Editing a minibinder against a BadM/Rrf2 family transcriptional regulator

Target, from Eubacteriales incertae sedis and possibly one domain of the protein: MKITQETDYALRIVLFLSKAGIDNCIEAKTISESERIPFRFALKILRKLTKAGVIKAYRGINGGYALNKTPENITLKDVVEAIDGPICVNRCLYDAAYCNLNRTNTCTVHKALDNVRETLLRELESVNFKNLMEKE

Starting binder, 93 residues: SLFRMREVLKMIDNKNSGLKEKLFSDFENSGGDRKLLKKKASKYSVEVVDQVLDILDKVADEAEKNGWEKSFIERLDQFYLVLLEVQKEKMNQ

Folding the sequences together gives this model.
């Protein structure tokens, strides 16, 4: 399993904003240039992070973006889910289409995969951006 | 590009579909006039603007995957930038 380029960029943006501090609003162009992320791509990521409540957008001549929570209250899981959505088989949830799968094999394998994913998500939740800032 | 716009419009879901279609129509009728488009887009709710931004993100992914015409992609990118500006203005009011 690999982290997408979009998710990698999102993690870098949030770390950058964590180091800048919650009181410091940074323009998208500055973020794009500092983190070497293509500007259009940075805009898409910043919008997703804003919609998820990880960051807040500001307007005006000093417009830009800042963290919406302290770094200790933002986890790797928060950023991954902001970009990729819930990383689980909830699309399989109680849908009639799933009744057409091989029940014996599908139920056991899907359950095992769900458990692995839940474990991964818990690990991602255990790491916050205050931890990441302090390890640099 | 009439072909590509029809593909974009097919990506509009049922939620506020009439308003989203109207905003896309305003985009088409603005003829690349950024100031006119922004004025028209500012009349929509932040929810409708956000929903159109969602569609444009999906379209950008589809256009890159399938190699859509650069001139059309650039038009959509200008639309996106205008809507982002409108969204920022509405969220900070």
């Amino acid at each position: 399993m690999k982290i997408t380029q979009e998710t990698d960029y999102a993690l870098r943006i949030v770390l950058f904003l964590s180091k800048a501090g919650i009181d410091n609003c940074i323009e998208a162009k500055t973020i794009s240039e500092s983190e070497r992320i293509p500007f259009r791509f940075a805009l898409k990521i910043l919008r997703k992070l804003t919609k998820a409540g990880v960051i807040k957008a500001y307007r005006g001549i000093n417009g830009g973006y800042a963290l919406n929570k302290t770094p200790e209250n933002i986890t790797l899981k928060d950023v991954v889910e902001a970009i990729d959505g819930p990383i689980c088989v909830n699309r399989c949830l109680y849908d009639a289409a799933y009744c057409n799968l091989n029940r014996t094999n599908t139920c056991t394998v899907h359950k095992a995969l769900d458990n692995v994913r839940e474990t991964l998500l818990r690990e991602l939740e255990s790491v916050n951006f205050k931890n990441l800032m302090e390890k640099e | 590009s009439l072909f590509r716009m029809r593909e974009v419009l097919k990506m509009i879901d049922n939620k506020n579909s009439g308003l989203k279609e109207k905003l896309f129509s305003d985009f088409e009728n603005s003829g690349g006039d950024r100031k006119l488009l922004k004025k028209k887009a500012s009349k929509y709710s932040v929810e409708v603007v956000d929903q159109v931004l969602d569609i444009l993100d999906k379209v950008a992914d589809e256009a890159e995957k399938n190699g859509w015409e650069k001139s059309f992609i650039e038009r959509l990118d200008q639309f996106y930038l205008v809507l982002l500006e409108v969204q920022k203005e509405k969220m900070n009011q």

The site on the target comprised a helical stretch (F39, R40, L43, K44, R47, T50, K51), strand residues (K56, A57, Y58, Y65) and a loop (R59, G60). It was rich in positive charge, which the starting binder met with aspartates, mostly on its helix 4, while its helix 5 ran from target R40 to R59. Every structure here, and every gain, loss or tie, was estimated by computation rather than measured. Each design was made from, and compared with, the best one so far, called the incumbent.

With D54Q+Y80W, predicted affinity fell sharply. Binder D54 had formed salt bridges with target R47 and K51, and binder Y80 had rested against target R40. The new complex could not be modelled reliably, so its contacts were unknown. Lost charge and added bulk were both possible causes. The starting binder remained the incumbent.

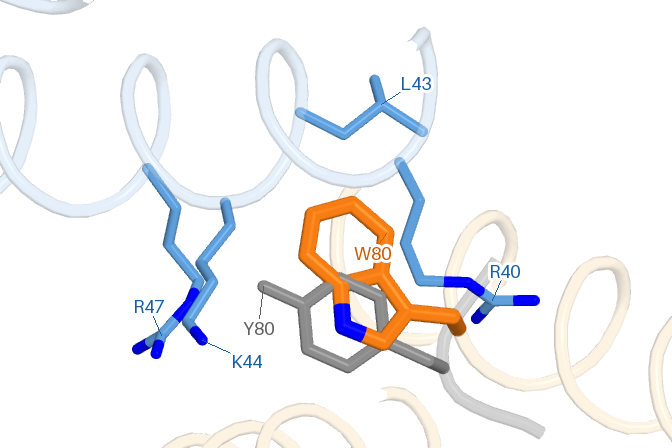
Binder edit Y80W beside target R40, L43, K44 and R47, with the old side chain gray, the new one orange and target residues blue. In every panel, a dashed line is a polar contact in that particular model; some don't hold up in repeat predictions, and the text doesn't count them.

D77N+E89Y gave a much higher predicted affinity. On helix 5, N77 replaced a salt bridge to target R40 with a hydrogen bond, and Y89 lay against target R59, as the glutamate had. Binder A60 also came into contact with R40. An aromatic ring can cover the flat face of an arginine, which may have helped, but neither edit was tested alone. Both were carried forward.

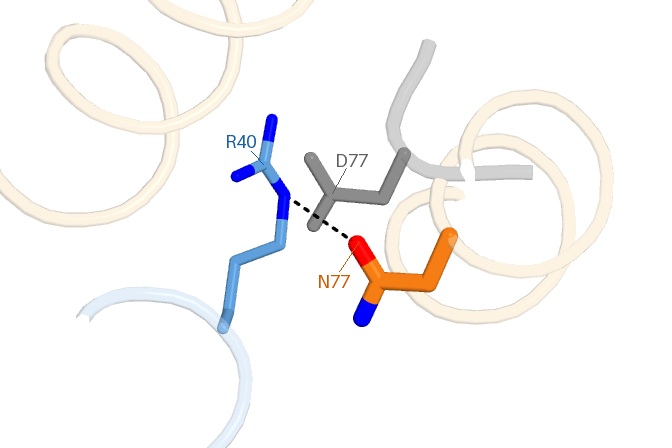
Binder edit D77N with target R40.

Predicted affinity rose again with A60Y+Q87F. Binder Q87 had only grazed target R47, whereas F87 settled against R47, T50 and K51. Y60 kept the contact with target R40 using a larger side chain. Binder D50 gained packing against K51, M91 reached T50, and N92 hydrogen-bonded to the backbone of target A57. The added packing apparently outweighed the loss of binder L56's backbone hydrogen bond to R40 and of the salt bridges from binder D57 to R40 and D61 to K44. This became the incumbent.

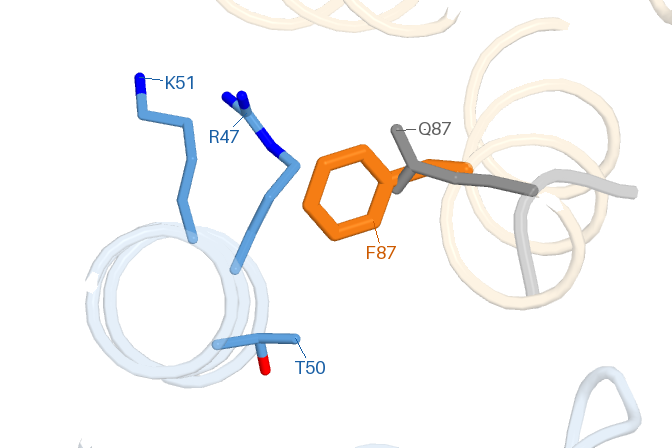
Binder edit Q87F with target R47, T50 and K51.

D54L+Y60V+Y80W was far inferior by the score and was discarded. Leucine at binder position 54 gave up the salt bridge to target R47 and hardly reached it. V60 still met target R40, and W80 pressed against R40, L43 and K44, where the tyrosine had made only glancing contacts. More contact therefore did not ensure a better prediction. As in the first design, tryptophan at 80 came with loss of the acid at 54, so their effects could not be separated.

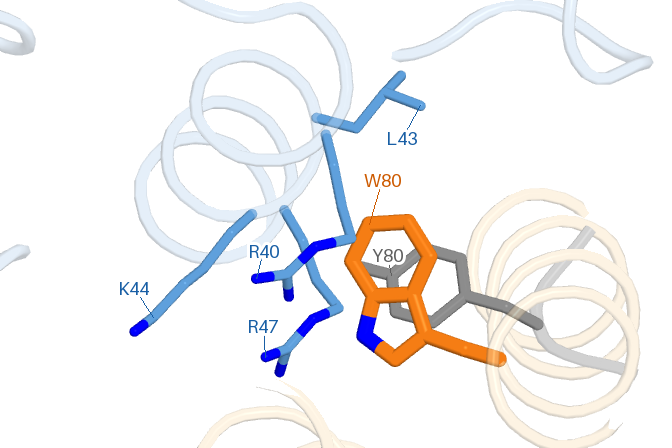
Binder edit Y80W with target R40, L43, K44 and R47.

K35D+D57N+F87W left predicted affinity about level. Binder position 35, on helix 3, had no lasting target contact before or after. N57 stayed against target K44 but lost the salt bridge to R47. W87 covered the same R47, T50 and K51 patch as phenylalanine, while binder M91 left T50. The patch seemed to accept either aromatic ring, although opposing effects could have cancelled. The incumbent stayed.

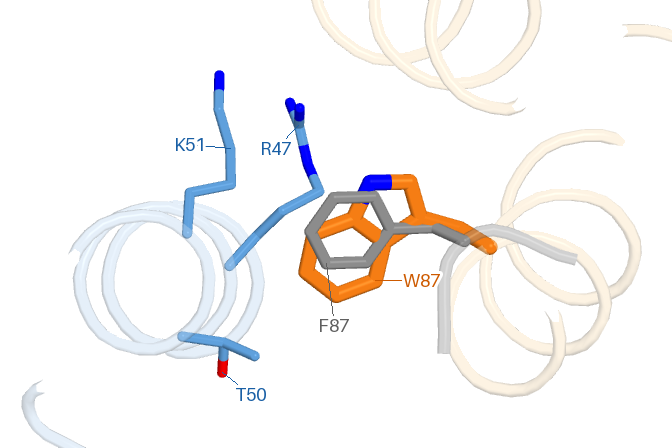
Binder edit F87W with target R47, T50 and K51.

For K38Y+L56D+Y80H, predicted affinity was higher. Binder L56 had had no stable contact, but D56 formed a salt bridge with target R40. H80 both lay against R40 and hydrogen-bonded to it, replacing the tyrosine's faint contacts with L43, K44 and R47. Y38, on helix 3, just brushed target R59, where the lysine had made no lasting contact. Binder D57 regained its bridge to R40, and E85 bonded to the backbone of target G60. An arginine can donate hydrogen bonds in several directions, so surrounding R40 with acceptors plausibly explained the gain. All three edits entered the incumbent.

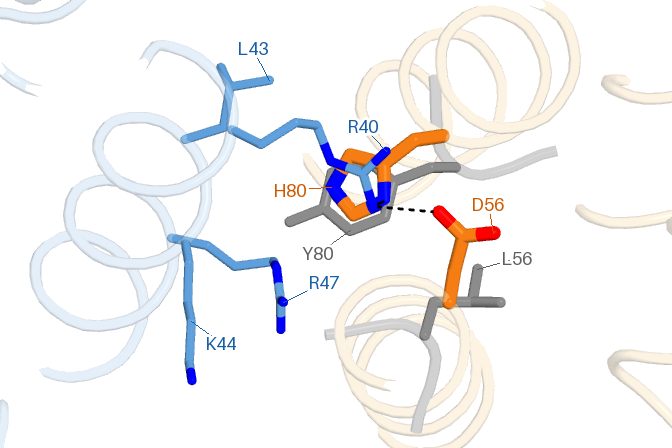
Binder edits Y80H and L56D with target R40, L43, K44 and R47.

Y60F+N92Q lowered predicted affinity and was not kept. Binder Q92 retained the hydrogen bond to the target A57 backbone and added one to R59. F60 still touched target R40, but binder D56 and H80 both lost their hold on that arginine. The tyrosine hydroxyl may have helped organize this polar cluster, though the edit at 92 could also have shifted the binder.

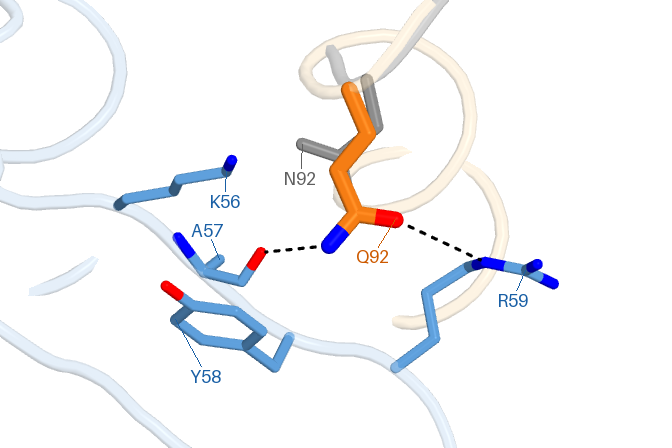
Binder edit N92Q with target K56, A57, Y58 and R59.

A steep fall in predicted affinity followed F87Q+N92W. Back at glutamine, binder position 87 lost its packing against target R47, T50 and K51, keeping only a slight touch on R47. W92 preserved the backbone bond to target A57 and added contact with K56. Loss of the ring at 87 was the more visible explanation, and the incumbent was unchanged.

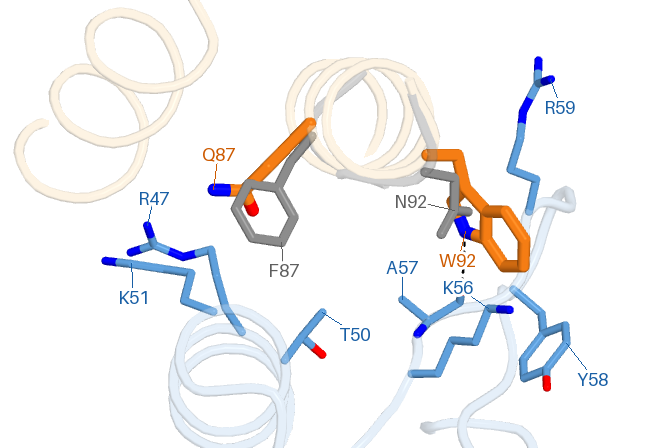
Binder edits N92W and F87Q with target R47, T50, K51 and K56 through R59.

L81V+F87P+N92I also came out far inferior by the score. Binder P87 made no persistent target contact, and proline, lacking a backbone NH, may have disturbed helix 5. I92 traded the hydrogen bond to target A57 for packing against Y58 and R59. V81 sat against target F39, which the leucine had only skimmed. Binder L84 reached R47, and K88 gained a hydrogen bond to Y65 while leaving R59. These gains evidently did not compensate, and the edits were dropped.

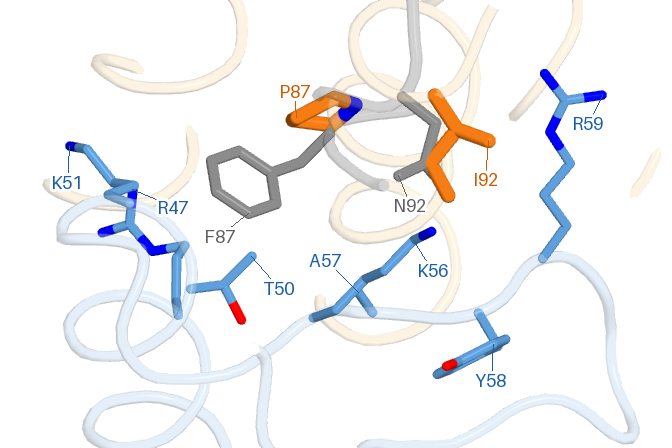
Binder edits N92I and F87P with target R47, T50, K51 and K56 through R59.

With D50E+Y60S+Y89F, predicted affinity was much lower, so the incumbent stood. Binder E50 kept the salt bridges to target R47 and K51 but lost the backbone hydrogen bond with R47, and binder F87 slipped off K51. The small S60 scarcely reached target R40, while F89 lay against R59 as the tyrosine had. The contacts pointed to positions 50 and 60 more than to 89.

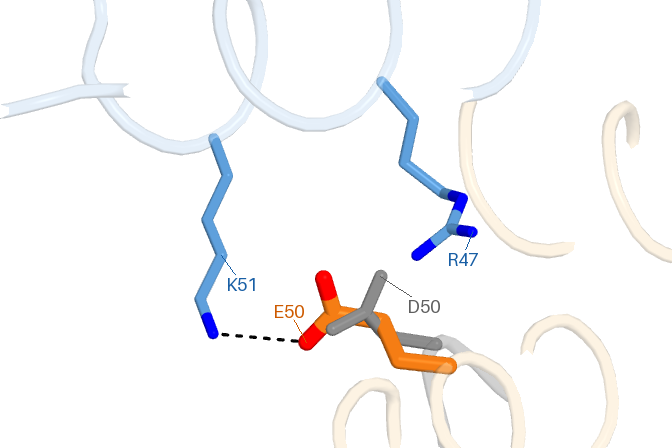
Binder edit D50E with target R47 and K51.

F3E+R6K+L53M made no clear difference to predicted affinity. Binder positions 3 and 6, on helix 1, had no lasting target contact in either form. M53 took over the leucine's contact with target R47, consistent with a flexible hydrophobic chain suiting the nonpolar stem of that arginine. Binder K88 lost its packing against target Y65 without an evident net cost. The edits were not adopted.

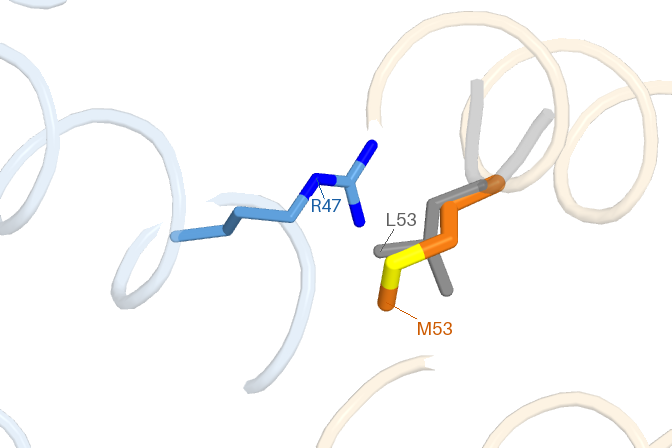
Binder edit L53M with target R47.

Predicted affinity dropped steeply with L53Q+E85Y, which was rejected. Binder L53 had lain along target R47, and E85 had accepted a hydrogen bond from the target G60 backbone. No dependable binding arrangement emerged for the new design. A polar group at 53 or a bulky ring beside the loop could have been responsible, but there were no reliable contacts to decide between them.

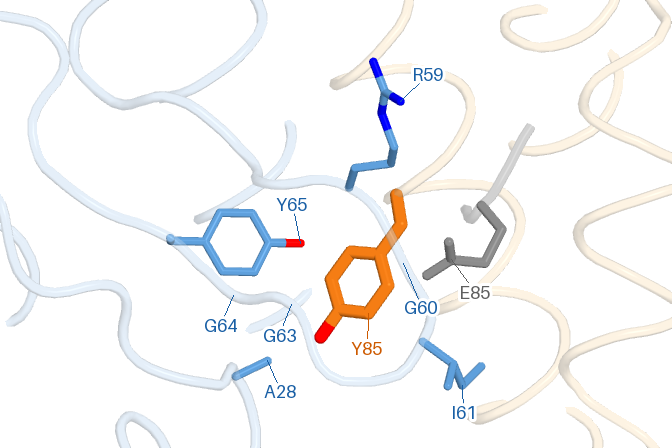
Binder edit E85Y with target residues including R59, G60, I61 and Y65.

E85Q+Y89M roughly tied with the incumbent by the score and did not replace it. Binder Q85 kept the hydrogen bond to the target G60 backbone, which an amide oxygen can accept without a charge. M89 kept the contact with target R59. This suggested that position 85 did not need an acid and that position 89 did not need an aromatic ring.

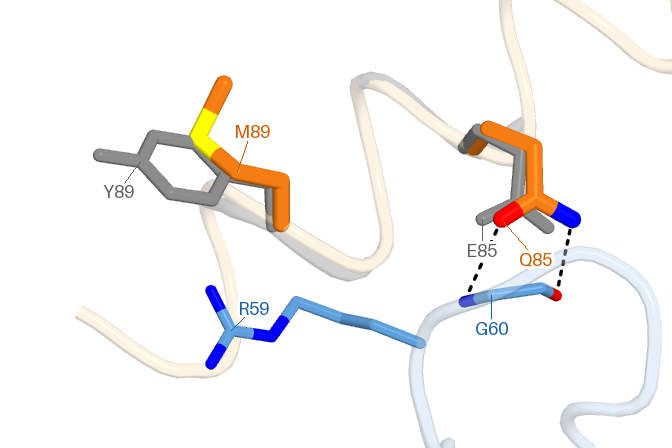
Binder edits E85Q and Y89M with target R59 and G60.

L53Q+D56L brought a large fall in predicted affinity. Binder Q53 still lay against target R47, though with a more polar side chain. Restoring leucine at 56 removed that position's salt bridge to target R40, and binder E85 lost its bond to G60. The missing salt bridge was a likely contributor, but both designs carrying Q53 had fared badly, so that edit remained suspect too. Neither was kept.

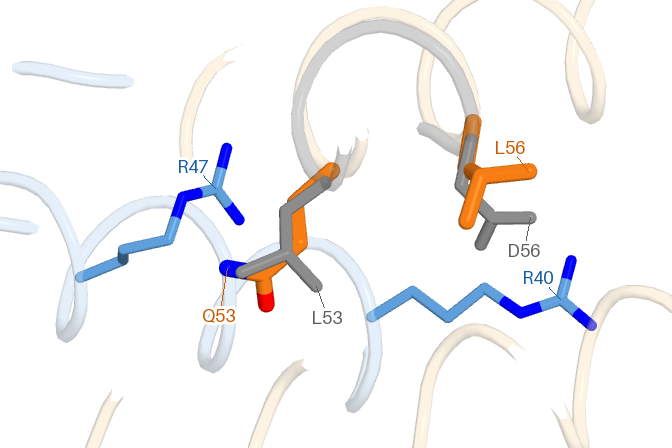
Binder edits L53Q and D56L with target R40 and R47.

The design with L53W+E85A was far inferior by the score and was set aside. Binder W53 spread beyond target R47 onto L43 and K44. A85 could not make the glutamate's hydrogen bond to target G60 and instead touched I61, as did binder R34 and L81. Binder D57 gained a salt bridge to K44 but lost the one to R47, D56 lost its bridge to R40, and D50 stopped packing against K51. The large ring may have pushed helix 4's acids out of register with the target's arginines.

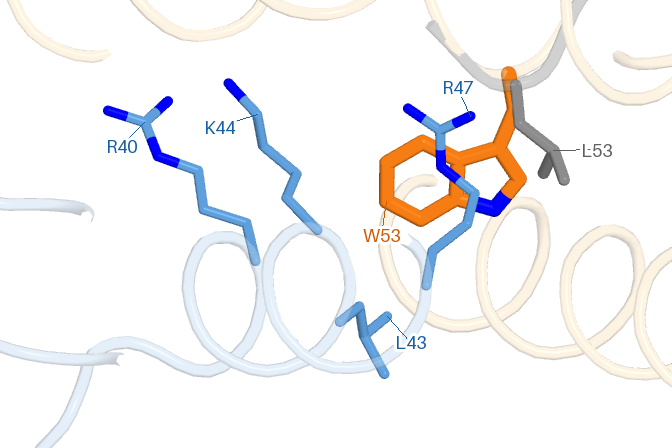
Binder edit L53W with target R40, L43, K44 and R47.

Predicted affinity was lower for D50E+N92R, and the incumbent held. Binder R92 kept the bond to the target A57 backbone and added packing against Y58 and R59, while binder K88 left R59. E50 behaved as before: its salt bridges survived, the backbone hydrogen bond with target R47 disappeared, and binder F87 lost K51. The repeated pattern suggested that aspartate's shorter reach fitted here, although a new positive charge beside R59 may also have cost something.

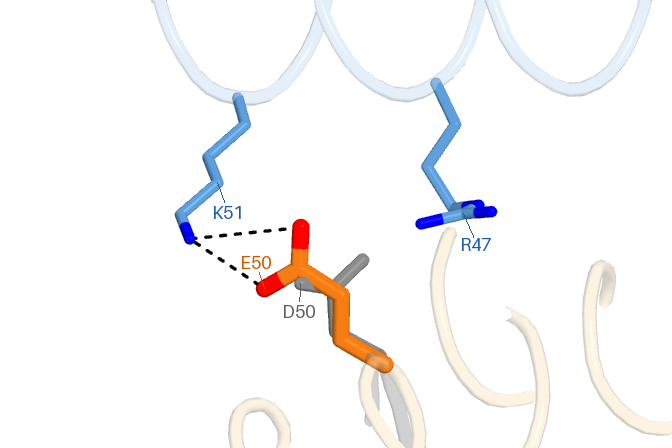
Binder edit D50E with target R47 and K51.

L81N+K88D sent predicted affinity far down and was not retained. Binder L81 had only lightly touched target F39 and L43. K88 had stretched across target A57, R59 and Y65 and hydrogen-bonded to the Y58 backbone. The modelled position of the new design was too uncertain to read. Aspartate has neither lysine's long stem nor its donor group, which could explain the result, but asparagine at 81 may also have weakened the binder's own packing.

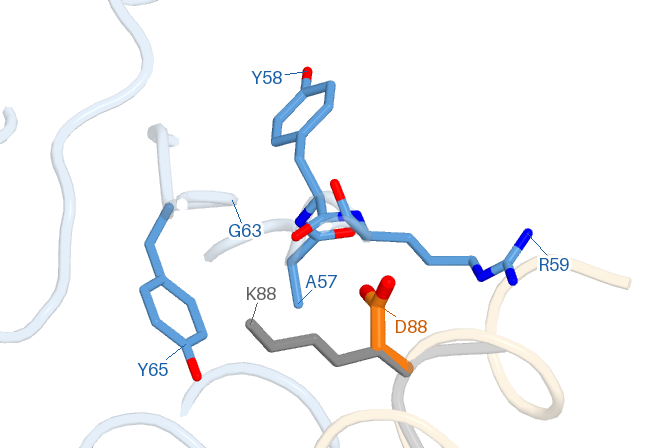
Binder edit K88D, laid onto the earlier design's pose, with target A57, Y58, R59, G63 and Y65.

F87Q+K88Y gave a far lower predicted affinity. Binder Q87 again made only marginal contact with target R47. Y88 lay against target T50, A57 and Y65 and hydrogen-bonded to Y65, but lost the lysine's contacts with Y58 and R59. Binder L84 reached R47, while D50 lost its packing against K51, and E85 and N92 lost their bonds to the target backbone. Uncovering the patch at 87 and loosening the hold on the strand and loop probably both mattered. The incumbent stayed.

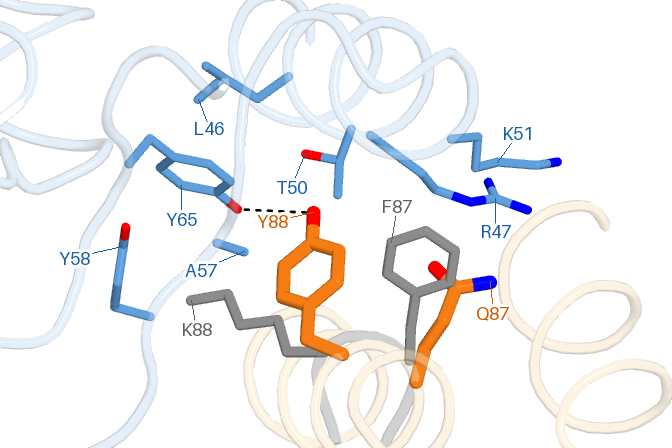
Binder edits K88Y and F87Q with target residues including R47, T50, K51, A57, Y58 and Y65.

The best design overall was the sixth, carrying K38Y+L56D+A60Y+D77N+Y80H+Q87F+E89Y relative to the start. Its predicted affinity was much higher than the starting binder's, and its interface was modelled with confidence.

Final binder: SLFRMREVLKMIDNKNSGLKEKLFSDFENSGGDRKLLYKKASKYSVEVVDQVLDIDDKVYDEAEKNGWEKSFIERLNQFHLVLLEVFKYKMNQ

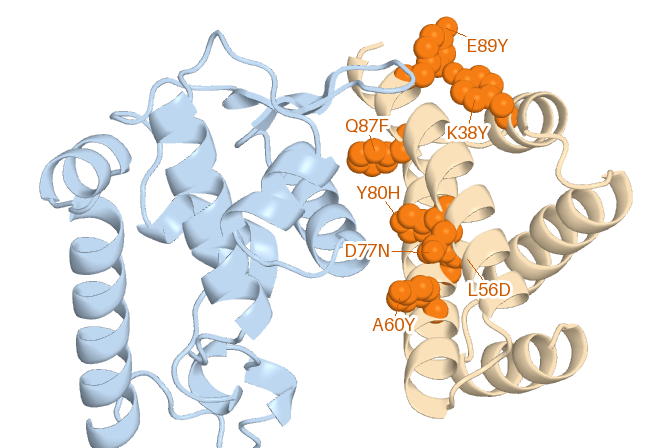
The whole final complex, with the target pale blue, the binder pale orange and the side chains that differ from the start as orange spheres.

Because edits always came in groups, the preferences at single positions were inferences. On helix 4, the predictions favored aspartates at binder positions 50, 54, 56 and 57 facing target R40, R47 and K51, though asparagine at 57 was tolerated in an earlier design. Target R40 was best served by a mixed surround, with those nearby acids joined by binder Y60, N77 and H80. Along target R47, the predictions favored a medium-sized hydrophobic residue at binder 53, either leucine or methionine.

On helix 5, they favored phenylalanine or tryptophan at binder 87 over target R47, T50 and K51, flanked by binder L84 against L43 and M91 against T50. The target's strand and loop were best met by backbone hydrogen bonds, from binder K88 to Y58, N92 to A57, and glutamate or glutamine at 85 to G60, with tyrosine or methionine at 89 against R59.

The predictions argued against designs that removed the ring at binder 87, lengthened D50, dropped the acid at 54 or 56, or replaced Y60, K88 or N92. Designs with glutamine at 53, or tryptophan at 53 or 80, also fared poorly. Extra bulk that displaced the charged and hydrogen-bonded contacts was disfavored even when it touched more of the target.